Q: The target is a DUF309 domain-containing protein from Hydrogenimonas, possibly just one domain of it: MGEACKTFIQLIKKCEYYEAHEVLEDIWFPRRFEKDEEILIIKGFINASVAFELVKKGRMEAAKKAWNVYLKYSPLLENSTSEHLPIYKEIEKLLEQKYEQLFRS

The starting binder is a nanobody, numbered sequentially along its chain: QVQLVESGGGLVQPRGSLRLSCAASGFTDPIYFMSWYRQAPGKEREMVSTIRMRSGSANYSDSVKGRFTISRDNAKNTVYLHMNSLKPEDTAVYYCNAYNLNRDPWGQGTQVTVSS

Here is the predicted structure of the unmutated complex.
């Protein structure tokens, strides 16, 4: 989990949103039917990256729908006891900063 | 119309082998993953194997590691499950799944029965 999150951060910073979503999706997809808090958290992150890729492709309505999936799961960070919480918080901050740049312009 | 067609199921002896196939059609966007799940009578559907279509990177449940191999043919949007060293506990209906962000369909399933 931690190494995938570090890679995700670097790819988001490089605006490589398609590659970023794949990194976490490779962890999420085999486990996607688990009701695990961490799996739901990274599902949110995947959808934020998808939203940014859709903005690049000019598909704004689809991008808003994907961002709403991120917003559905981001509250899980408030009460998380995960050992990965520090890097999840770093991701949250980065994604929200990117949202302001892409959706407000 | 999106469609998944499984084939290759049947009756086989313990320690035998089978090859399942699943062909996907009707997708307008690329498929991200194809996968095999199975459901035995009275049990929940469980993951068997997944493959990322672009890279070929595969995952397996612990119960099938070393015995089953998933492979794909991107030109045909087809995945295969090579099942070796089959055990009675592998008896189930095997379902194919294909996933992208917009679609997540399932096949109708193919029965695999391992018994003497």
């Amino acid at each position: 989990m931690g190494e995938a999150c570090k890679t995700f951060i670097q790819l988001i910073k490089k605006c490589e949103y398609y590659e970023a979503h794949e990194v976490l999706e490779d962890i999420w997809f085999p486990r996607r039917f688990e009701k695990d808090e961490e799996i739901l958290i990274i599902k949110g992150f995947i959808n934020a990256s998808v939203a940014f890729e859709l903005v690049k492709k000019g598909r704004m309505e689809a991008a808003k729908k994907a961002w709403n999936v991120y917003l559905k799961y981001s509250p899980l960070l408030e009460n998380s006891t995960s050992e990965h919480l520090p890097i999840y918080k770093e991701i949250e901050k980065l994604l929200e900063q990117k949202y302001e740049q892409l959706f407000r312009s | 119309q999106v469609q998944l067609v499984e084939s290759g199921g049947g009756l086989v002896q313990p320690r035998g082998s089978l090859r399942l196939s699943c062909a996907a059609s009707g997708f307008t966007d690329p498929i991200y993953f194809m996968s095999w799940y199975r459901q035995a009578p009275g049990k929940e559907r469980e993951m068997v194997s997944t493959i990322r279509m672009r890279s070929g990177s595969a995952n397996y449940s612990d119960s099938v590691k070393g015995r089953f191999t998933i492979s794909r043919d991107n030109a045909k949007n087809t995945v295969y499950l090579h099942m070796n060293s089959l055990k009675p506990e592998d008896t189930a209906v095997y379902y194919c799944n294909a996933y992208n962000l917009n679609r997540d369909p399932w096949g109708q399933g193919t029965q695999v029965t391992v018994s003497s």

Where do they meet?

A: The structures and binding outcomes here all come from computation, not measurement. The target presents an acidic helical stretch (Glu22, Glu25, Asp26), a nonpolar patch (Trp28, Phe29), a loop carrying Arg32 and Phe33, and helical Val50. The binder meets these with all its CDR loops, plus framework residues Tyr37 and Trp106.

Q: The first variant is T50D+Y99E. The binder's Thr50 in CDR2 rests on target Phe29, and its Tyr99 in CDR3 on Trp28 and Phe29. Does predicted binding rise?

A: No, it falls sharply, and no reliable complex emerges. Both mutations put a negative charge against aromatic rings near an acidic surface, which is probably costly, though their shares cannot be separated.

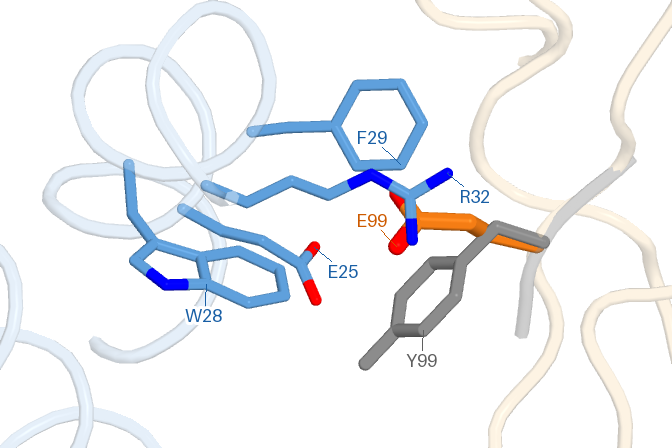
Y99E overlaid on the earlier pose near target Glu25, Trp28, Phe29 and Arg32, with the old side chain gray, the new one orange and the target's residues blue. Throughout, dashed lines are the polar contacts of just the one model drawn; the discussion ignores those that don't recur across predictions.

Q: The binder's Phe33 in CDR1 lies against target Glu25 and Phe29. Does F33I make it a weaker binder?

A: Not weaker; it is predicted to be stronger, and becomes the incumbent, the best design so far. Ile33 touches only Phe29. Binder Asp29 gains a salt bridge to target Arg59, binder Tyr37 trades target Phe33 for a hydrogen bond to Arg32, and binder Arg54 loses its bridge to Glu22. The smaller side chain may let the interface settle differently.

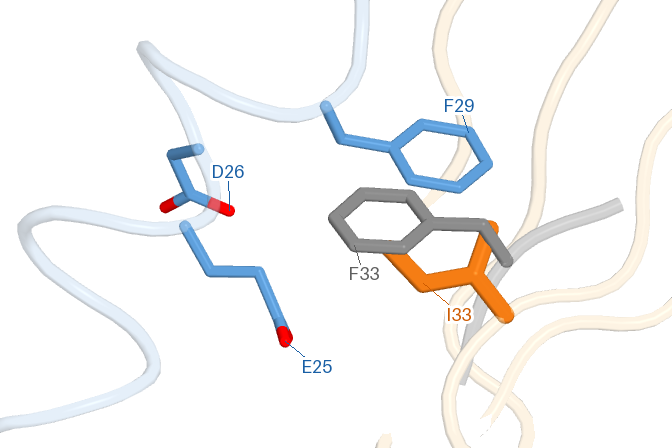
F33I with target Glu25, Asp26 and Phe29.

Q: Binder Tyr32 leans on target His21, while binder Arg52 lies along Glu22 and forms salt bridges with Glu22, Glu25 and Asp26. How does Y32Q+R52P alter the interaction?

A: The modelled interaction is greatly diminished, with no dependable pose. Proline removes the positive charge facing that acidic cluster and may distort CDR2. That is a likely cause, but Y32Q could contribute.

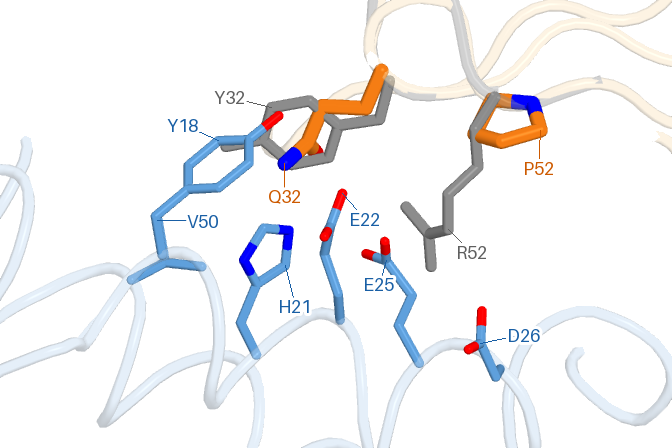
R52P and Y32Q overlaid on the earlier pose, with target Tyr18, His21, Glu22, Glu25 and Asp26.

Q: I33F+R52V restores the ring where binder Ile33 touches target Phe29, and replaces the arginine at the acidic cluster. Does it bind better?

A: No, it is predicted to be much worse, and its placement is uncertain. The starting design docked with phenylalanine at 33, so suspicion falls mainly on valine, which is short and cannot pair with acids.

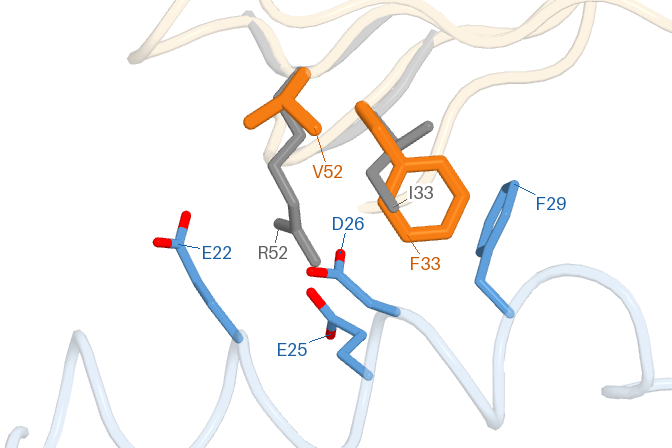
R52V and I33F overlaid on the earlier pose, with target Glu22, Glu25, Asp26 and Phe29.

Q: Binder Leu101 in CDR3 sits against target Asn47 and Val50. Does binding rise after L101D?

A: No, computed binding drops steeply, and the binder finds no convincing position. Aspartate would presumably give up water to lie against nonpolar Val50, with little in return.

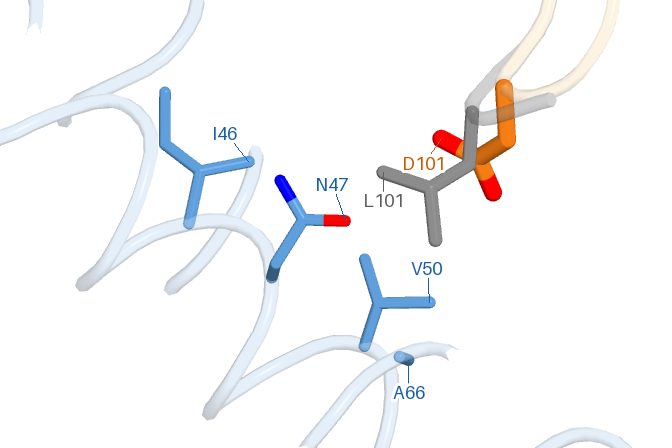
L101D with target Ile46, Asn47, Val50 and Ala66.

Q: Binder Ser57 and Ala58 in CDR2 make no lasting contact with the target. Does S57A+A58T weaken binding?

A: Not weaker, just about equivalent in the prediction, so the incumbent stays. The new residues do not engage the target either, which probably explains the tolerance.

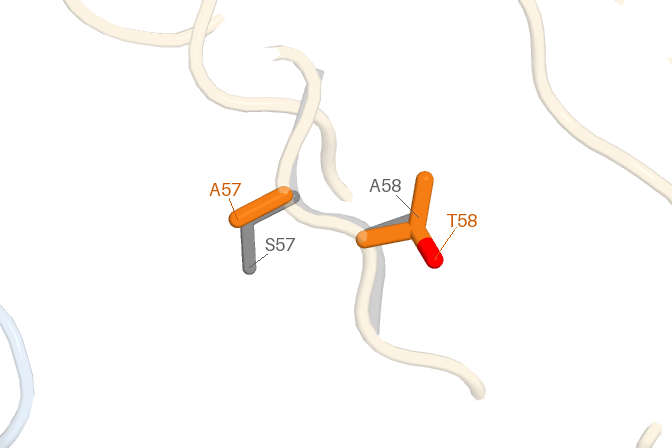
S57A and A58T, with no target residue close enough to draw.

Q: Binder Arg52 bridges the acidic cluster, and binder Asn97 hydrogen-bonds to target Arg32. What does R52G+N97V do to the interaction?

A: It is expected to be far weaker, and no trustworthy complex forms. Glycine has no side chain to reach the acids and valine's cannot hydrogen-bond, so either loss could matter.

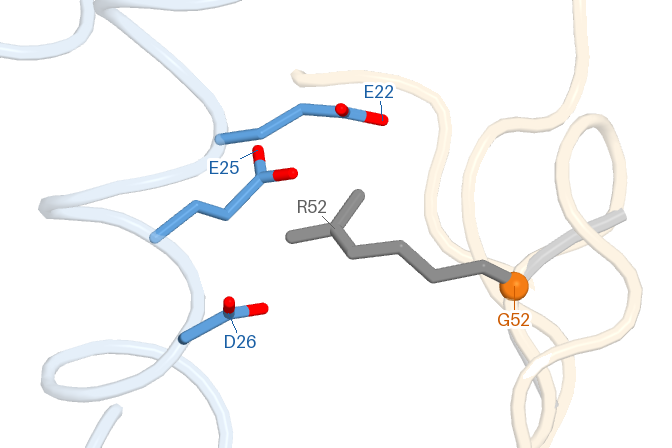
R52G overlaid on the earlier pose, with target Glu22, Glu25 and Asp26.

Q: In the incumbent, binder Tyr99 hydrogen-bonds to target Glu25 and nestles against Glu25, Trp28 and Phe29. Is binding better with Y99I?

A: No, the prediction is far worse, without a settled pose. Since this mutation comes alone, it shows that being hydrophobic is not enough here. Isoleucine lacks both the broad ring and the hydroxyl, and either may be needed.

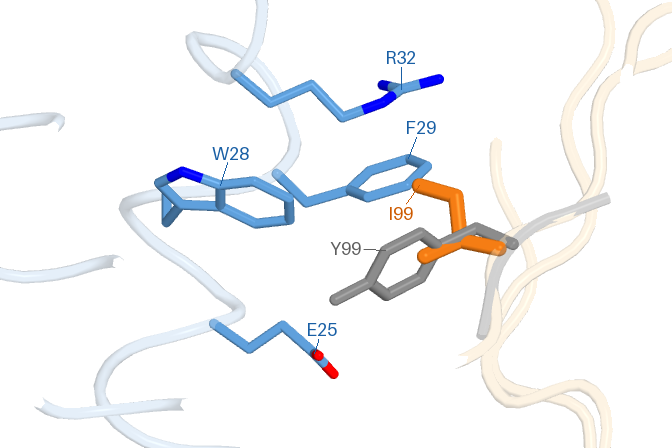
Y99I overlaid on the earlier pose, with target Glu25, Trp28, Phe29 and Arg32.

Q: Binder Tyr32 in CDR1 rests on target His21. Does binding rise after Y32E?

A: Yes, predicted binding rises, and this variant becomes the incumbent. Glu32 hydrogen-bonds to His21, while binder Arg54 loses contact with target Tyr18. The new bond may help, but Glu32 also sits near the like charge of target Glu25, so the contacts explain the gain only partly.

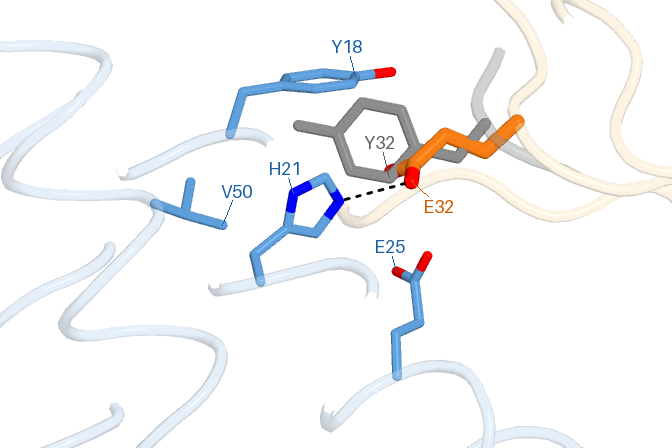
Y32E with target Tyr18, His21, Glu25 and Val50.

Q: E32K reverses the charge of that binder glutamate, bonded to target His21 and close to Glu25. Is the result a weaker binder?

A: Yes, much weaker in the prediction. Yet Lys32 keeps a hydrogen bond to His21 and adds a salt bridge to Glu25, so the contacts do not account for the loss. An apparently better charge match is no guarantee of improvement.

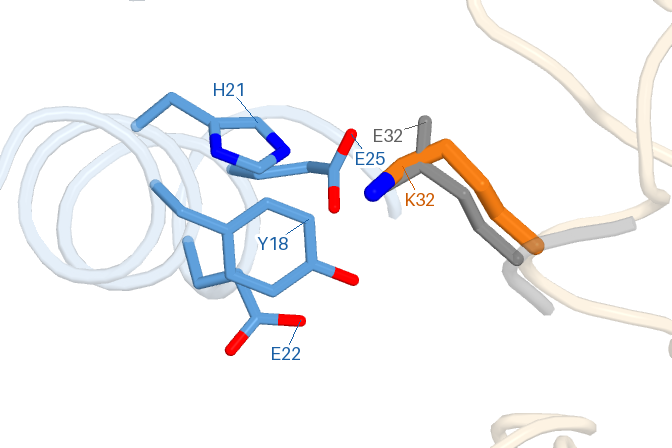
E32K with target Tyr18, His21, Glu22 and Glu25.

Q: How does E32L+I33W alter the interaction, given that binder Glu32 bonds to target His21 and binder Ile33 touches Phe29?

A: The computed interaction is diminished. Leu32 loses the His21 bond and only grazes target Tyr18 and Glu25. Trp33 lies against Asp26 and Phe29 and hydrogen-bonds to Glu25, while binder Tyr99 loses its hold on Glu25 and binder Tyr37 its bond to Arg32. The bulky ring may displace useful contacts, but the leucine could equally be responsible.

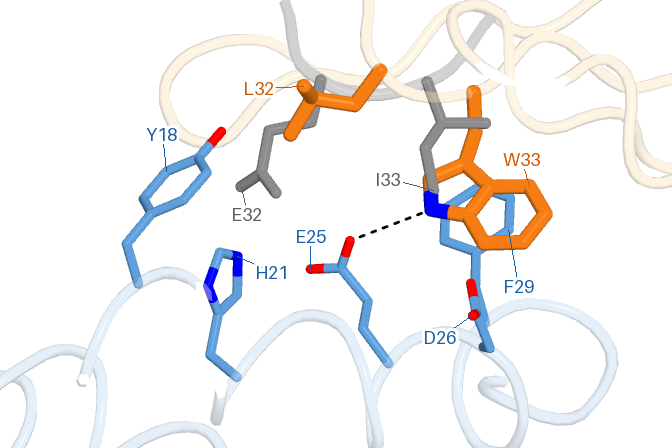
I33W and E32L with target Tyr18, His21, Glu25, Asp26 and Phe29.

Q: Binder Tyr99 spans target Glu25, Trp28 and Phe29, and binder Asp104 forms a salt bridge with Arg32. Does Y99N+D104N bind better?

A: No, it is expected to bind far worse, and the docking becomes unreliable. The ring and the salt bridge go together. Replacing Tyr99 alone was already damaging, so this says little about Asp104 itself.

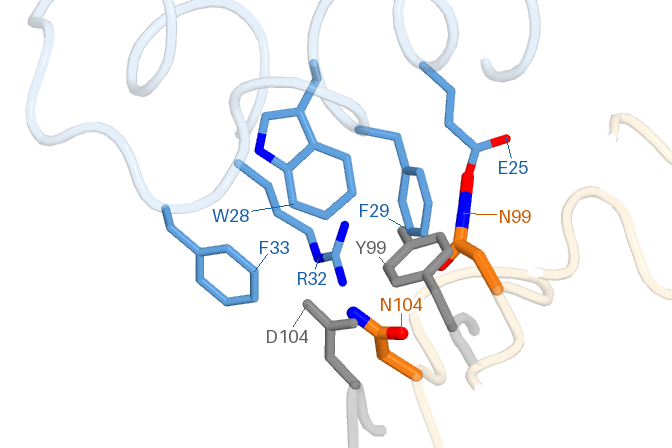
Y99N and D104N with target Glu25, Trp28, Phe29, Arg32 and Phe33.

Q: E32D shortens the binder side chain that bonds to target His21 near Glu25. Does binding rise?

A: No, modelled binding falls a long way. Asp32 loses the His21 bond but remains near Glu25, and renewed contacts from binder Arg54 to target Tyr18 and Glu22 do not compensate. Reach seems to matter, although lysine shows that reaching His21 is not sufficient.

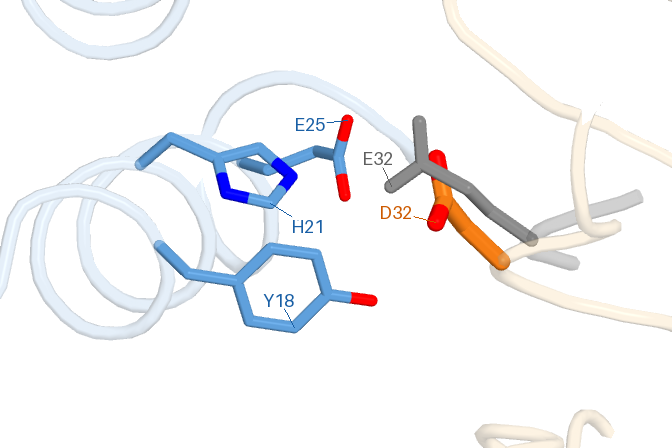
E32D with target Tyr18, His21 and Glu25.

Q: Binder Ile33 touches target Phe29, and binder Asn100 has no stable partner on the target. Does I33L+N100D weaken binding?

A: Yes, the predicted weakening is large. Leu33 touches Glu25 as well as Phe29, binder Tyr99 loses its contacts with Glu25, and Asp100 remains unengaged. Leucine's different branching may disturb Tyr99, or the added charge may be unwelcome near an acidic surface.

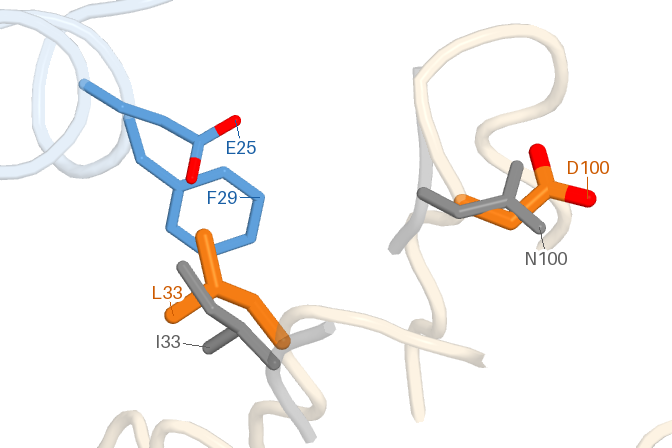
I33L and N100D with target Glu25 and Phe29.

Q: Binder Thr50 lies on target Phe29, and binder Arg52 pairs with Glu22, Glu25 and Asp26. What is the effect of T50D+R52V?

A: The modelled interaction is severely diminished, leaving no credible pose. Removing a positive charge and adding a negative one probably makes CDR2 a poor match for the acidic helix.

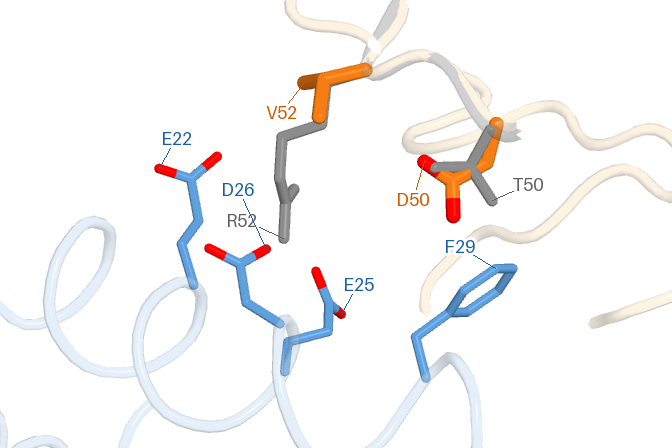
R52V and T50D overlaid on the earlier pose, with target Glu22, Glu25, Asp26 and Phe29.

Q: Binder Ile33 and Thr50 both touch target Phe29. Is binding better with I33L+T50D?

A: No, it is predicted to be much worse, though the binder still docks. Both new residues touch Phe29, Leu33 also meets Glu25, and binder Ser35 joins in against Phe29. Burying a charge beside that ring may outweigh the added contacts, but neither mutation appears alone, so the blame stays open.

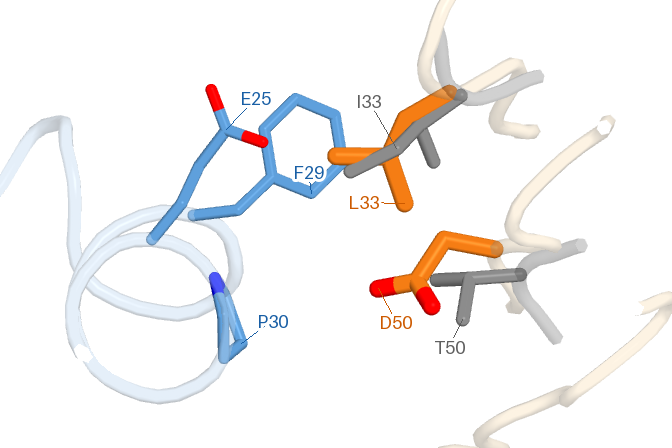
I33L and T50D with target Glu25, Phe29 and Pro30.

Q: Binder Leu101 rests on target Val50, and binder Asn102 makes no consistent contact. Does binding rise after L101P+N102F?

A: Yes, it rises in the prediction, and this variant takes over as the incumbent. Pro101 stays on Val50 and Phe102 covers target Val50 and Leu54, although binder Thr50 loses touch with Phe29. The ring plausibly buries more nonpolar surface while proline may stiffen CDR3, but the credit belongs to the pair.

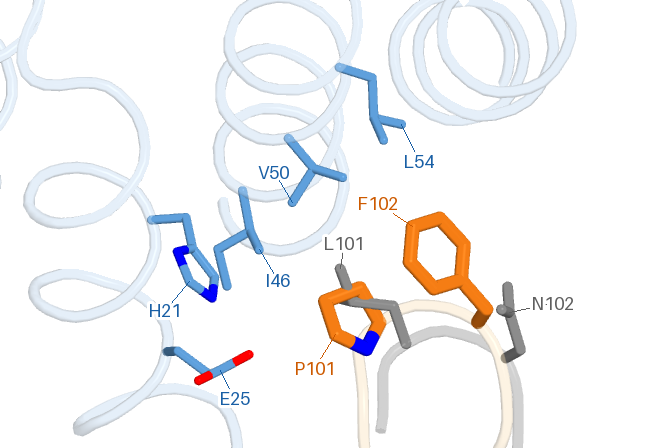
L101P and N102F with target His21, Glu25, Ile46, Val50 and Leu54.

Q: Which design is best overall?

A: That last variant, carrying Y32E+F33I+L101P+N102F. It is predicted to bind far better than the start, with a confidently modelled interface.

Its sequence is: QVQLVESGGGLVQPRGSLRLSCAASGFTDPIEIMSWYRQAPGKEREMVSTIRMRSGSANYSDSVKGRFTISRDNAKNTVYLHMNSLKPEDTAVYYCNAYNPFRDPWGQGTQVTVSS

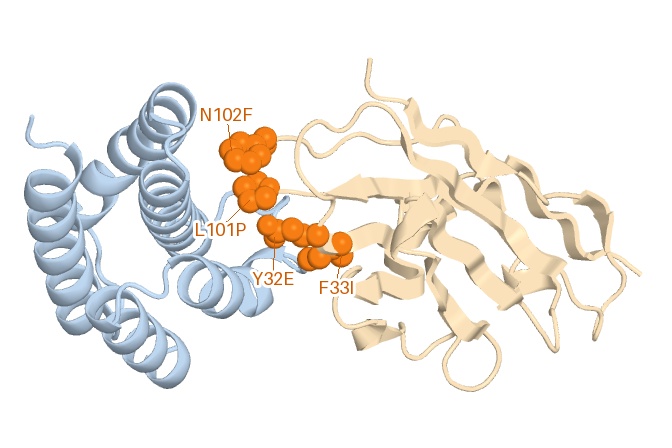
The final complex, with the target pale blue, the binder pale orange and side chains that differ from the start as orange spheres.

Q: What does this target want from a binder?

A: The predictions favor arginine at binder position 52 against target Glu22, Glu25 and Asp26; every variant lacking it lost its pose, though each carried another mutation. They favor tyrosine at 99 across target Glu25, Trp28 and Phe29, isoleucine at 33 against Phe29, and glutamate at 32 reaching His21. Proline and phenylalanine at 101 and 102 suit the nonpolar surface of target Val50 and Leu54.

Around this core, binder Tyr37, Asn97 and Asp104 give target Arg32 polar partners, binder Tyr37 and Trp106 meet target Phe33, and binder Asp29 pairs with target Arg59, though their individual worth is untested.

The predictions disfavor losing the tyrosine at binder position 99, aspartate at 101, and lysine or aspartate at 32. Less certainly, since they came only in combinations, they also disfavor aspartate at 50 and leucine or tryptophan at 33.